Researcher: The target is thioredoxin domain-containing protein 17 from Lepeophtheirus salmonis.

Target sequence: MKADVHGYEGFLSKVKEMEALGGTLAVLFTGSIDPSSGKSWCPDCVVAEPIVDSVMKDKTEVHFLRVFVGPRDFWKDPQCPFRTNPDTRLKSIPTLIIWKSQSKLDGYDITDPNLIAMLFED

Starting nanobody, numbered sequentially along the chain: QVQLQESGGGVVGPGGSLRLACAFSGRTSGIYAIAWFRQTPGEERDFVAAILLDIGLISYGDFVEGRFTITRDNAKNTVNLQMNFLKPEDTADYYCAAYAKVSSRRSKVYWGQGTQVTVSS

Predicted complex (target, then binder):
Amino acid sequence: MKADVHGYEGFLSKVKEMEALGGTLAVLFTGSIDPSSGKSWCPDCVVAEPIVDSVMKDKTEVHFLRVFVGPRDFWKDPQCPFRTNPDTRLKSIPTLIIWKSQSKLDGYDITDPNLIAMLFED
Amino acid sequence: QVQLQESGGGVVGPGGSLRLACAFSGRTSGIYAIAWFRQTPGEERDFVAAILLDIGLISYGDFVEGRFTITRDNAKNTVNLQMNFLKPEDTADYYCAAYAKVSSRRSKVYWGQGTQVTVSS
């Protein structure tokens, strides 16, 4: 299953639904579209997303959830729930995680298709 | 370690064309992607185009709308950005960036110095 959600409450609802399917769930946290510009406020996310999508095309057995974290000001707040939630504890975006595991890529590592693929290796 | 040099910027009228080049040297064997960004003073940088060197995946920023083409010349260690139908909104400093593996589990980005593109009547 593949899905996109917007905002923290949408994330909580959808990740619970997709977790119930069983198997591996990959979650990509990315910047939202700024309505004033019509573009993502996160240029690093814009670089990483097509690379992640390219690798995920070949992982048809993996559930993939893309999460648009909300406006830039919401994300930058140190109390942002994506940062404080013990199941996410995000420090930066873009970030790709395997849900409920220690497997995580962020920074520039998330732009390397080989490192993305390695997340799914035992 | 990796050195990048942009060239090909300049002044052009609306509707004109420019061809930017990004020459990369040094420890280039780890480079897996080259991207172009642009920036105007006081604004966040904008994604323009990227190419993954092994699989040839190409992506563009939405504002490009088919006007720009990114290409690679393996023989010269360069990546080019052909820019057509230029608009005043395309006026910016254009930077290339090299995404490189620095260890088995780490990647890094290297930046060029930039080349100015000015589109004016």

Modeller: All structures and binding outcomes here are computed, and none is measured.

Researcher: The binder's S104 grazes the target's L115, and its V109 rests against the target's Y108, both from CDR3. If we make S104G+V109L, do we lose affinity?

Modeller: Yes, predicted affinity falls steeply, and the variant has no reliable pose. Glycine may loosen the loop, or leucine may fit poorly against the ring, but the two effects can't be separated.

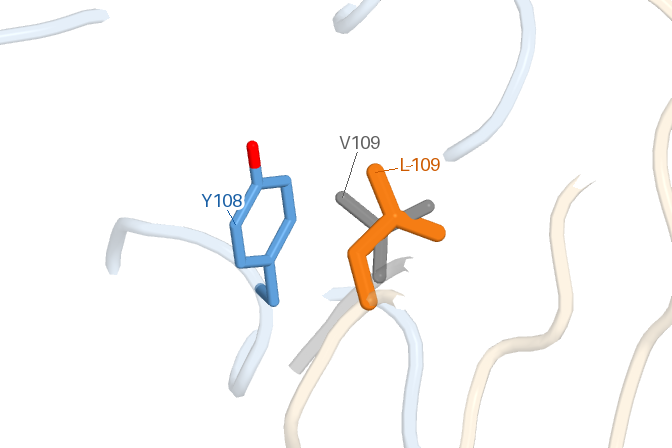
V109L beside the target's Y108, with the old side chain in gray, the new one in orange and target residues in blue. The close-ups each come from a single predicted structure, whose polar contacts are dashed; a bond that most other predictions lack is treated as absent in the text.

Researcher: I'm tempted to drop L57N+R105V+S107I from the panel. The binder's L57, in CDR2, brushes the target's P50, I51 and S54, and its R105 brushes D109 and L115. Its S107 lies against the target's Y108 and hydrogen-bonds to D112 and, through its backbone, D109. Would I miss a better binder?

Modeller: No, drop it; predicted binding declines sharply, with no dependable pose. Isoleucine lacks serine's hydroxyl and puts hydrocarbon beside the target's aspartates. That is a plausible cause, though the other swaps may contribute.

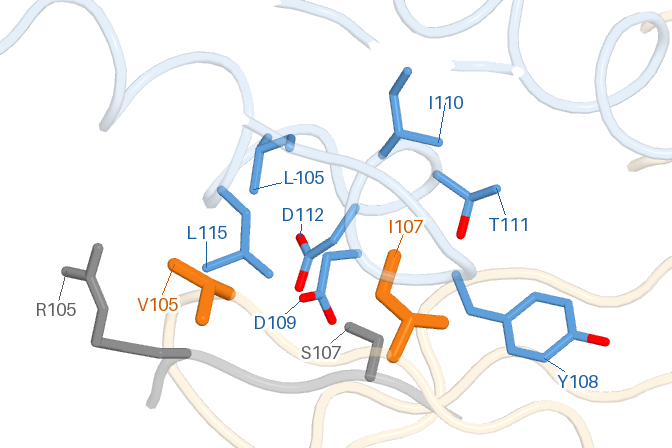
S107I and R105V laid onto the earlier pose, near target residues including Y108, D109, D112 and L115.

Researcher: The binder's Y32, in CDR1, hydrogen-bonds to the target's T111 and Y108 backbone and presses on T111, D112 and P113. Its S59 meets the target's P50, and its Y99 covers V47 and T111. What's the binding verdict on Y32F+S59R+Y99Q?

Modeller: Unfavorable: much weaker predicted binding, and no trustworthy pose. The variant removes a bonding hydroxyl and an aromatic ring while bringing charge to a nonpolar proline. Any of these could be responsible.

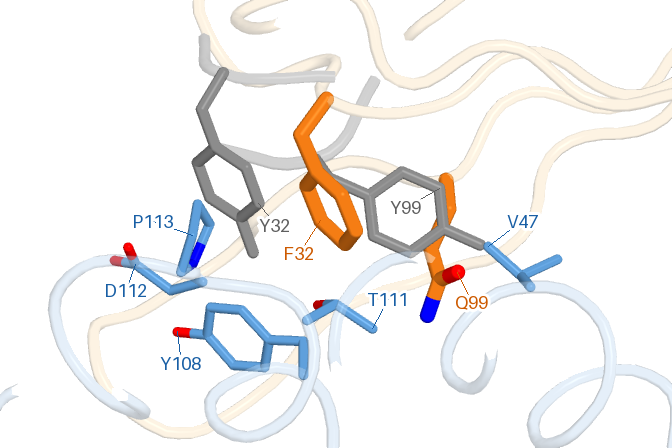
Y32F and Y99Q with the target's V47, Y108, T111, D112 and P113.

Researcher: The binder's I55 only skims the target's S54, as its S104 does L115, while its Y99 sits on V47 and T111. Does I55P+Y99H+S104N cost us affinity?

Modeller: Yes, computed affinity drops a long way, and the complex can't be placed with confidence. Histidine is smaller and more polar than tyrosine, so it may cover that patch poorly. Proline could also distort CDR2.

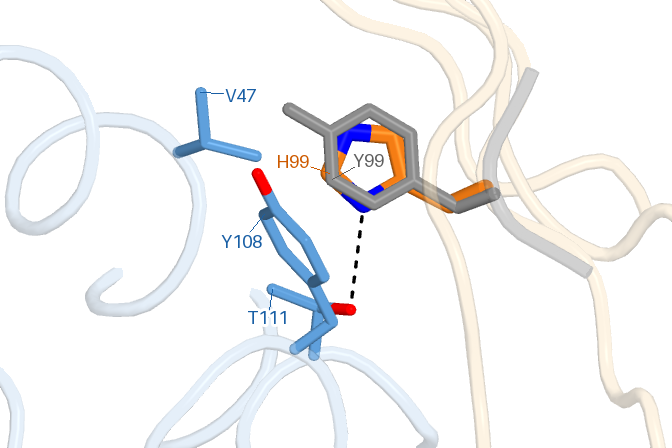
Y99H with the target's V47, Y108 and T111.

Researcher: The binder's L52, in CDR2, nestles against the target's I51 and P113, and its V109 against the target's Y108. Would skipping L52G+V109D mean missing a better binder?

Modeller: No, skip it; predicted binding is far weaker, without a credible pose. Glycine strips away a hydrophobic side chain, and aspartate brings negative charge toward an already acidic stretch of target. Both probably hurt.

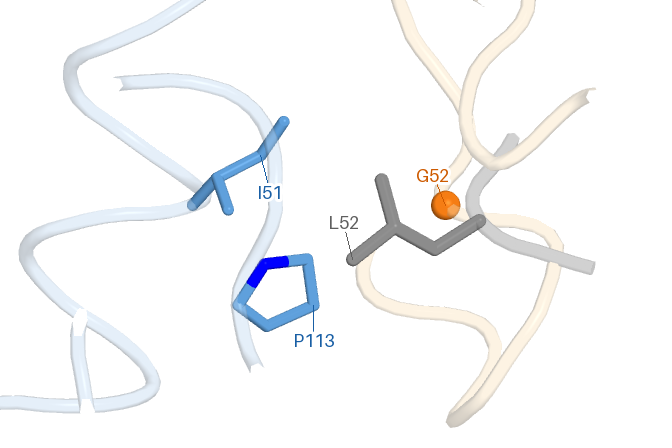
L52G with the target's I51 and P113.

Researcher: We're still on the starting design. Its I31 has no steady target contact, its K101 forms a salt bridge with the target's D112, and its K108 just reaches the target's Y108. What's the verdict on I31V+K101R+K108A?

Modeller: Favorable: stronger predicted binding, so this becomes the working design. The binder's R101 keeps the salt bridge and also packs against D112, and its L57 settles onto the target's I51. Its V31 and A108 make little or no contact. Arginine's broad, flat charged group may suit the aspartate, but no swap can be credited alone.

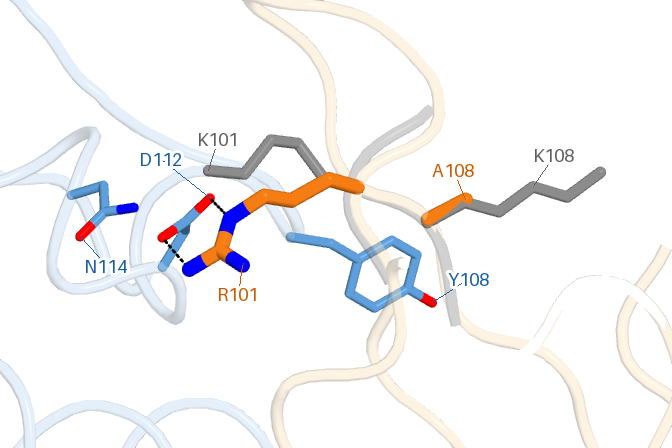
K101R and K108A with the target's Y108, D112 and N114.

Researcher: The binder's L52 lies on the target's I51 and P113, and its A108 hardly meets the target's Y108. If we make L52R+A108E, do we lose affinity?

Modeller: Yes, predicted affinity falls heavily, and no convincing pose emerges. Arginine would put a long, charged side chain in a nonpolar spot, which seems the likelier problem, though the glutamate may matter too.

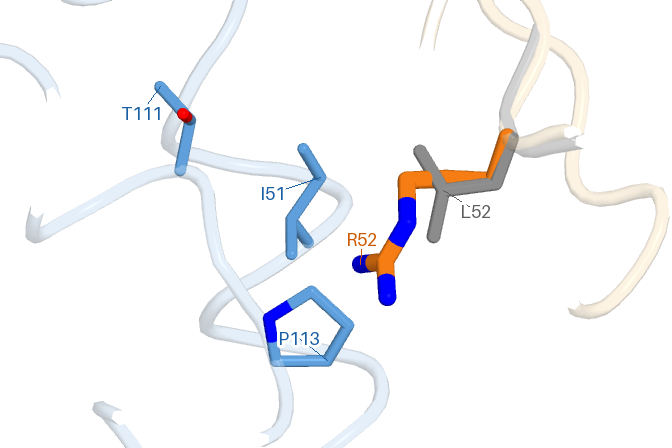
L52R laid onto the earlier pose, with the target's I51, T111 and P113.

Researcher: I'm tempted to drop G56D. The binder's G56, in CDR2, has no lasting contact with the target. Would I miss a better binder?

Modeller: Yes, keep it; it is predicted to bind better and joins the working design. The aspartate makes no steady contact either, so the contacts don't explain the gain. Replacing a flexible glycine might steady the loop.

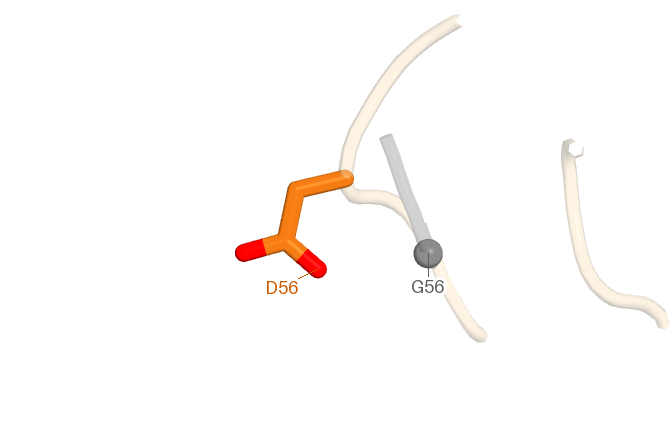
G56D, with no target residue close enough to be drawn.

Researcher: Neither the binder's A33 in CDR1 nor its L53 in CDR2 touches the target consistently. What's the binding verdict on A33L+L53F?

Modeller: Favorable: predicted binding strengthens, and both swaps are carried forward. The binder's L33 reaches the target's T111 and its Y99 gains Y108, while its F53 makes no steady contact. In exchange, the binder's Y32 leaves P113, its S107 loses the bond to D112, and its D54 nears that like-charged aspartate. Leucine may fill space that alanine left empty, though phenylalanine could help indirectly.

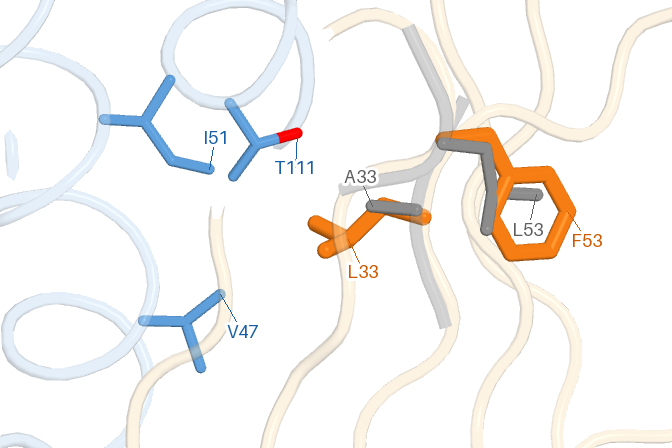
A33L and L53F with the target's V47, I51 and T111.

Researcher: The binder's L52 contacts the target's I51 and P113, and its S107 now leans on Y108 with a backbone hydrogen bond to D109. Do we lose affinity with L52V+S107R?

Modeller: No, predicted affinity is about the same, and the working design stays as it is. Valine keeps leucine's contacts, and the binder's I55 gains the target's P113. Arginine lies along the target's Y108, D112 and L115 and forms a salt bridge with D112, but the backbone bond goes. The binder's L33, Y99 and R101 each lose some packing, so gains and losses may cancel.

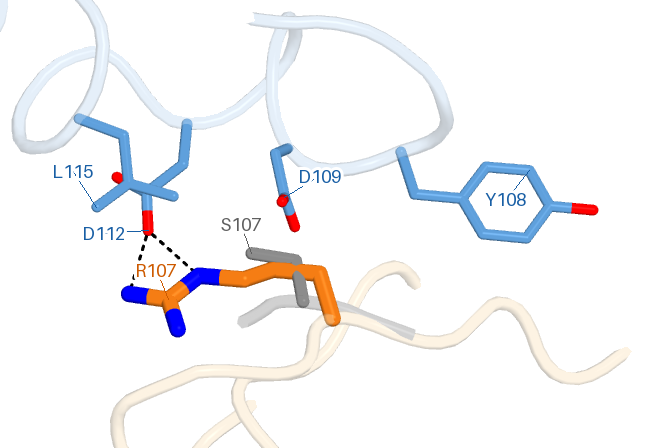
S107R with the target's Y108, D109, D112 and L115.

Researcher: The binder's R101 both packs against the target's D112 and pairs with its charge. If I drop R101Y from the panel, do I miss a better binder?

Modeller: No, drop it; computed binding declines. Tyrosine still touches D112, but the salt bridge is gone. The binder's F63 gains the target's K39 and its D54 moves away from D112, without making up the loss. This single swap suggests that positive charge matters at position 101.

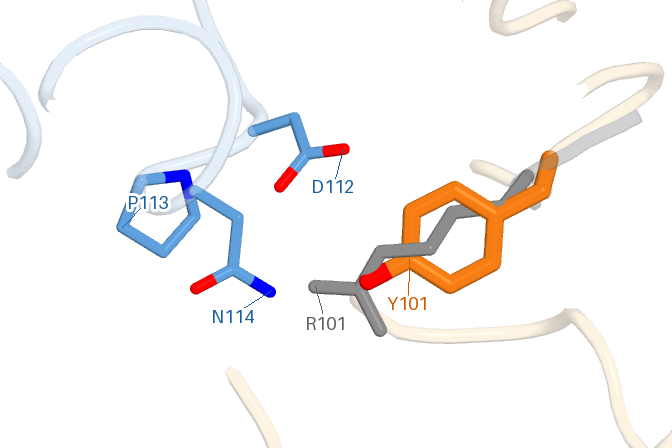
R101Y with the target's D112, P113 and N114.

Researcher: The binder's S107 still has its contact with the target's Y108 and its backbone bond to D109. What's the verdict on S107K alone?

Modeller: Unfavorable: weaker predicted binding. Lysine touches the target's Y108 and makes salt bridges with D109 and D112, and the binder's L57 gains S54. However, the backbone bond disappears, and the binder's L33, F37 and Y99 lose packing on the target's T111, P43 and Y108, respectively. A long side chain here seems to buy charge pairing at the expense of fit elsewhere.

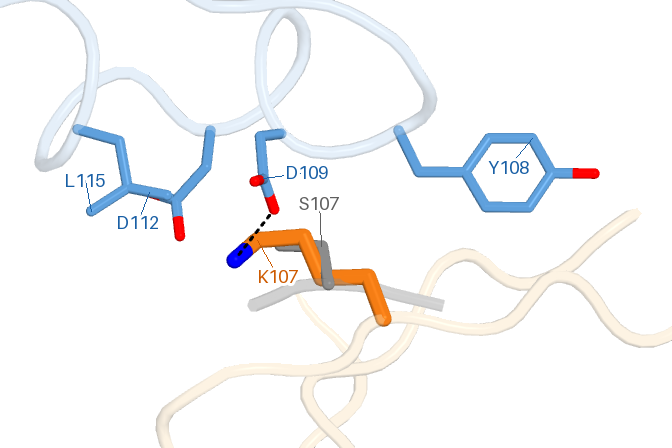
S107K with the target's Y108, D109, D112 and L115.

Researcher: The binder's S59, in CDR2, touches the target's P50, and its V109 touches the target's Y108. If we make S59W+V109Q, do we lose affinity?

Modeller: No, we are predicted to gain it, and this is the new working design. Tryptophan spreads over the target's V47, P50 and I51 and hydrogen-bonds to the V46 backbone. Glutamine keeps the Y108 contact and adds a hydrogen bond to it. The binder's S107 regains its bond to D112 and its D54 meets P113, although its L57 leaves I51. Each new side chain combines packing with a polar bond, so either or both could explain the gain.

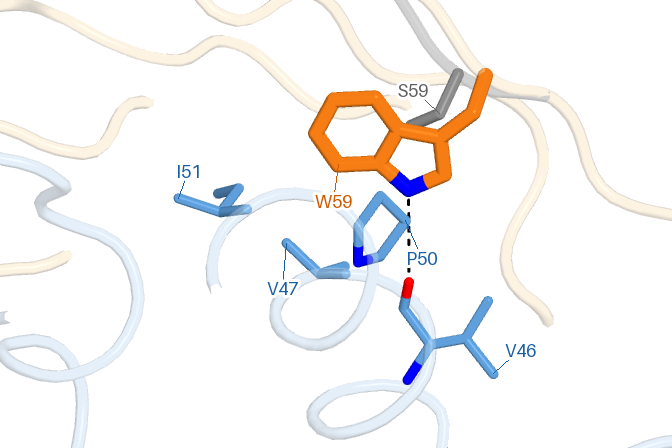
S59W with the target's V46, V47, P50 and I51.

Researcher: I'm tempted to drop Y32F+L57F+Q109L. The binder's Y32 bonds to the target's T111 and Y108 backbone and lies across T111, D112 and P113. Its L57 rests on P50, and its Q109 packs and bonds with the target's Y108. Would I miss a better binder?

Modeller: No, drop it; modelled binding declines. The binder's F57 and L109 keep their packing, its F32 keeps T111 and D112, and its Y99 gains V47. But the hydrogen bonds from positions 32 and 109 vanish, as does the one from its S107 to D112, and its F32 and D54 miss P113. Nonpolar contact probably can't replace those bonds.

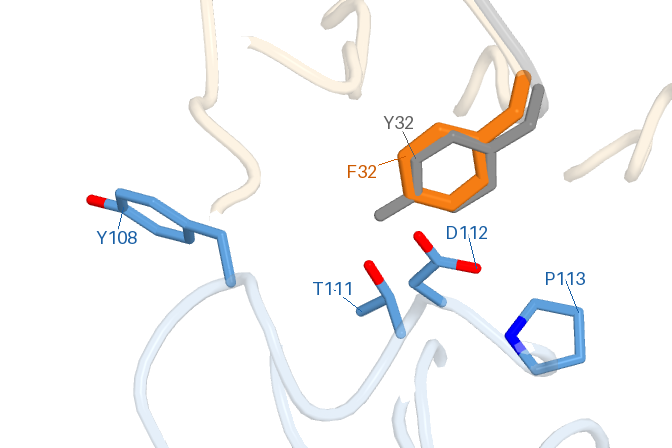
Y32F with the target's Y108, T111, D112 and P113.

Researcher: The binder's L57 sits on the target's P50, and its S107 hydrogen-bonds to D109 and D112. What's the binding verdict on L57N+S107L?

Modeller: Unfavorable: far weaker predicted binding. Asparagine only grazes P50, and leucine presses on the target's Y108 and D109 without serine's bonds. The binder's Y32 also loses its bond to the Y108 backbone, and its R101 loses packing on D112. This echoes the isoleucine at 107, but both variants included L57N, so the blame can't be assigned.

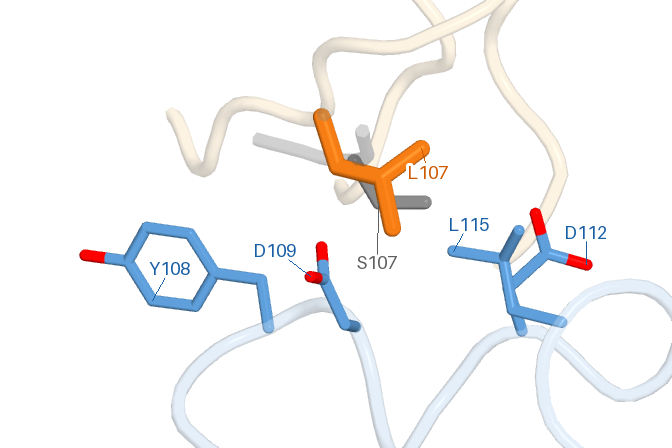
S107L with the target's Y108, D109, D112 and L115.

Researcher: The binder's L33 now contacts the target's I51 and T111, and its S104 brushes L115 and M118. Does L33I+S104R cost us affinity?

Modeller: No, predicted affinity is essentially unchanged, and the working design stands. Isoleucine only skims I51 and T111, and arginine just reaches L115. The binder's Y99 gains the target's V47, while its S107 loses the bond to D112. The contacts don't clearly explain the tie.

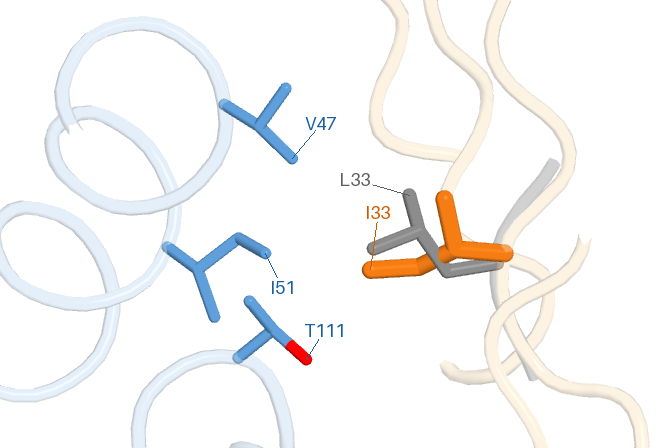
L33I with the target's V47, I51 and T111.

Researcher: Which design comes out best overall?

Modeller: The one carrying I31V+A33L+L53F+G56D+S59W+K101R+K108A+V109Q. It is predicted to bind far better than the start, with a confidently modelled interface.

Final sequence: QVQLQESGGGVVGPGGSLRLACAFSGRTSGVYLIAWFRQTPGEERDFVAAILFDIDLIWYGDFVEGRFTITRDNAKNTVNLQMNFLKPEDTADYYCAAYARVSSRRSAQYWGQGTQVTVSS

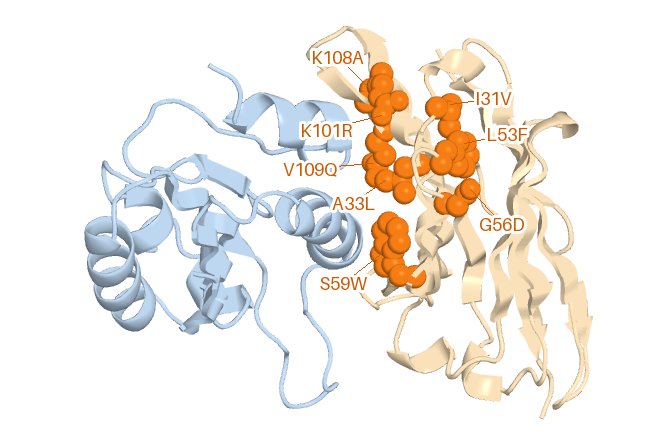
The whole final complex, with the target in pale blue, the binder in pale orange and side chains that differ from the start as orange spheres.

Researcher: What does this target want from a binder?

Modeller: The predictions favor hydrophobic cover for the target's helical V46, V47, P50 and I51 and nearby P113. The binder supplies it through F37, F47, L52, L57 and W59, with L33 and Y99 reaching T111. Valine appears tolerable at 52, as does isoleucine at 33.

Along the target's Y108 to D112, they favor well-placed polar groups on the binder: tyrosine at 32, positive charge at 101, a small serine at 107 and glutamine at 109. The binder's E44, D46 and R106 add salt bridges to the target's R72, K39 and D109, though no variant changes them.

They argue against removing the charge at 101 or putting lysine at 107, even with its extra salt bridges. Less certainly, since these swaps come in combinations, they disfavor glycine or arginine at 52, smaller polar residues at 99, and nonpolar replacements at 32, 107 and 109.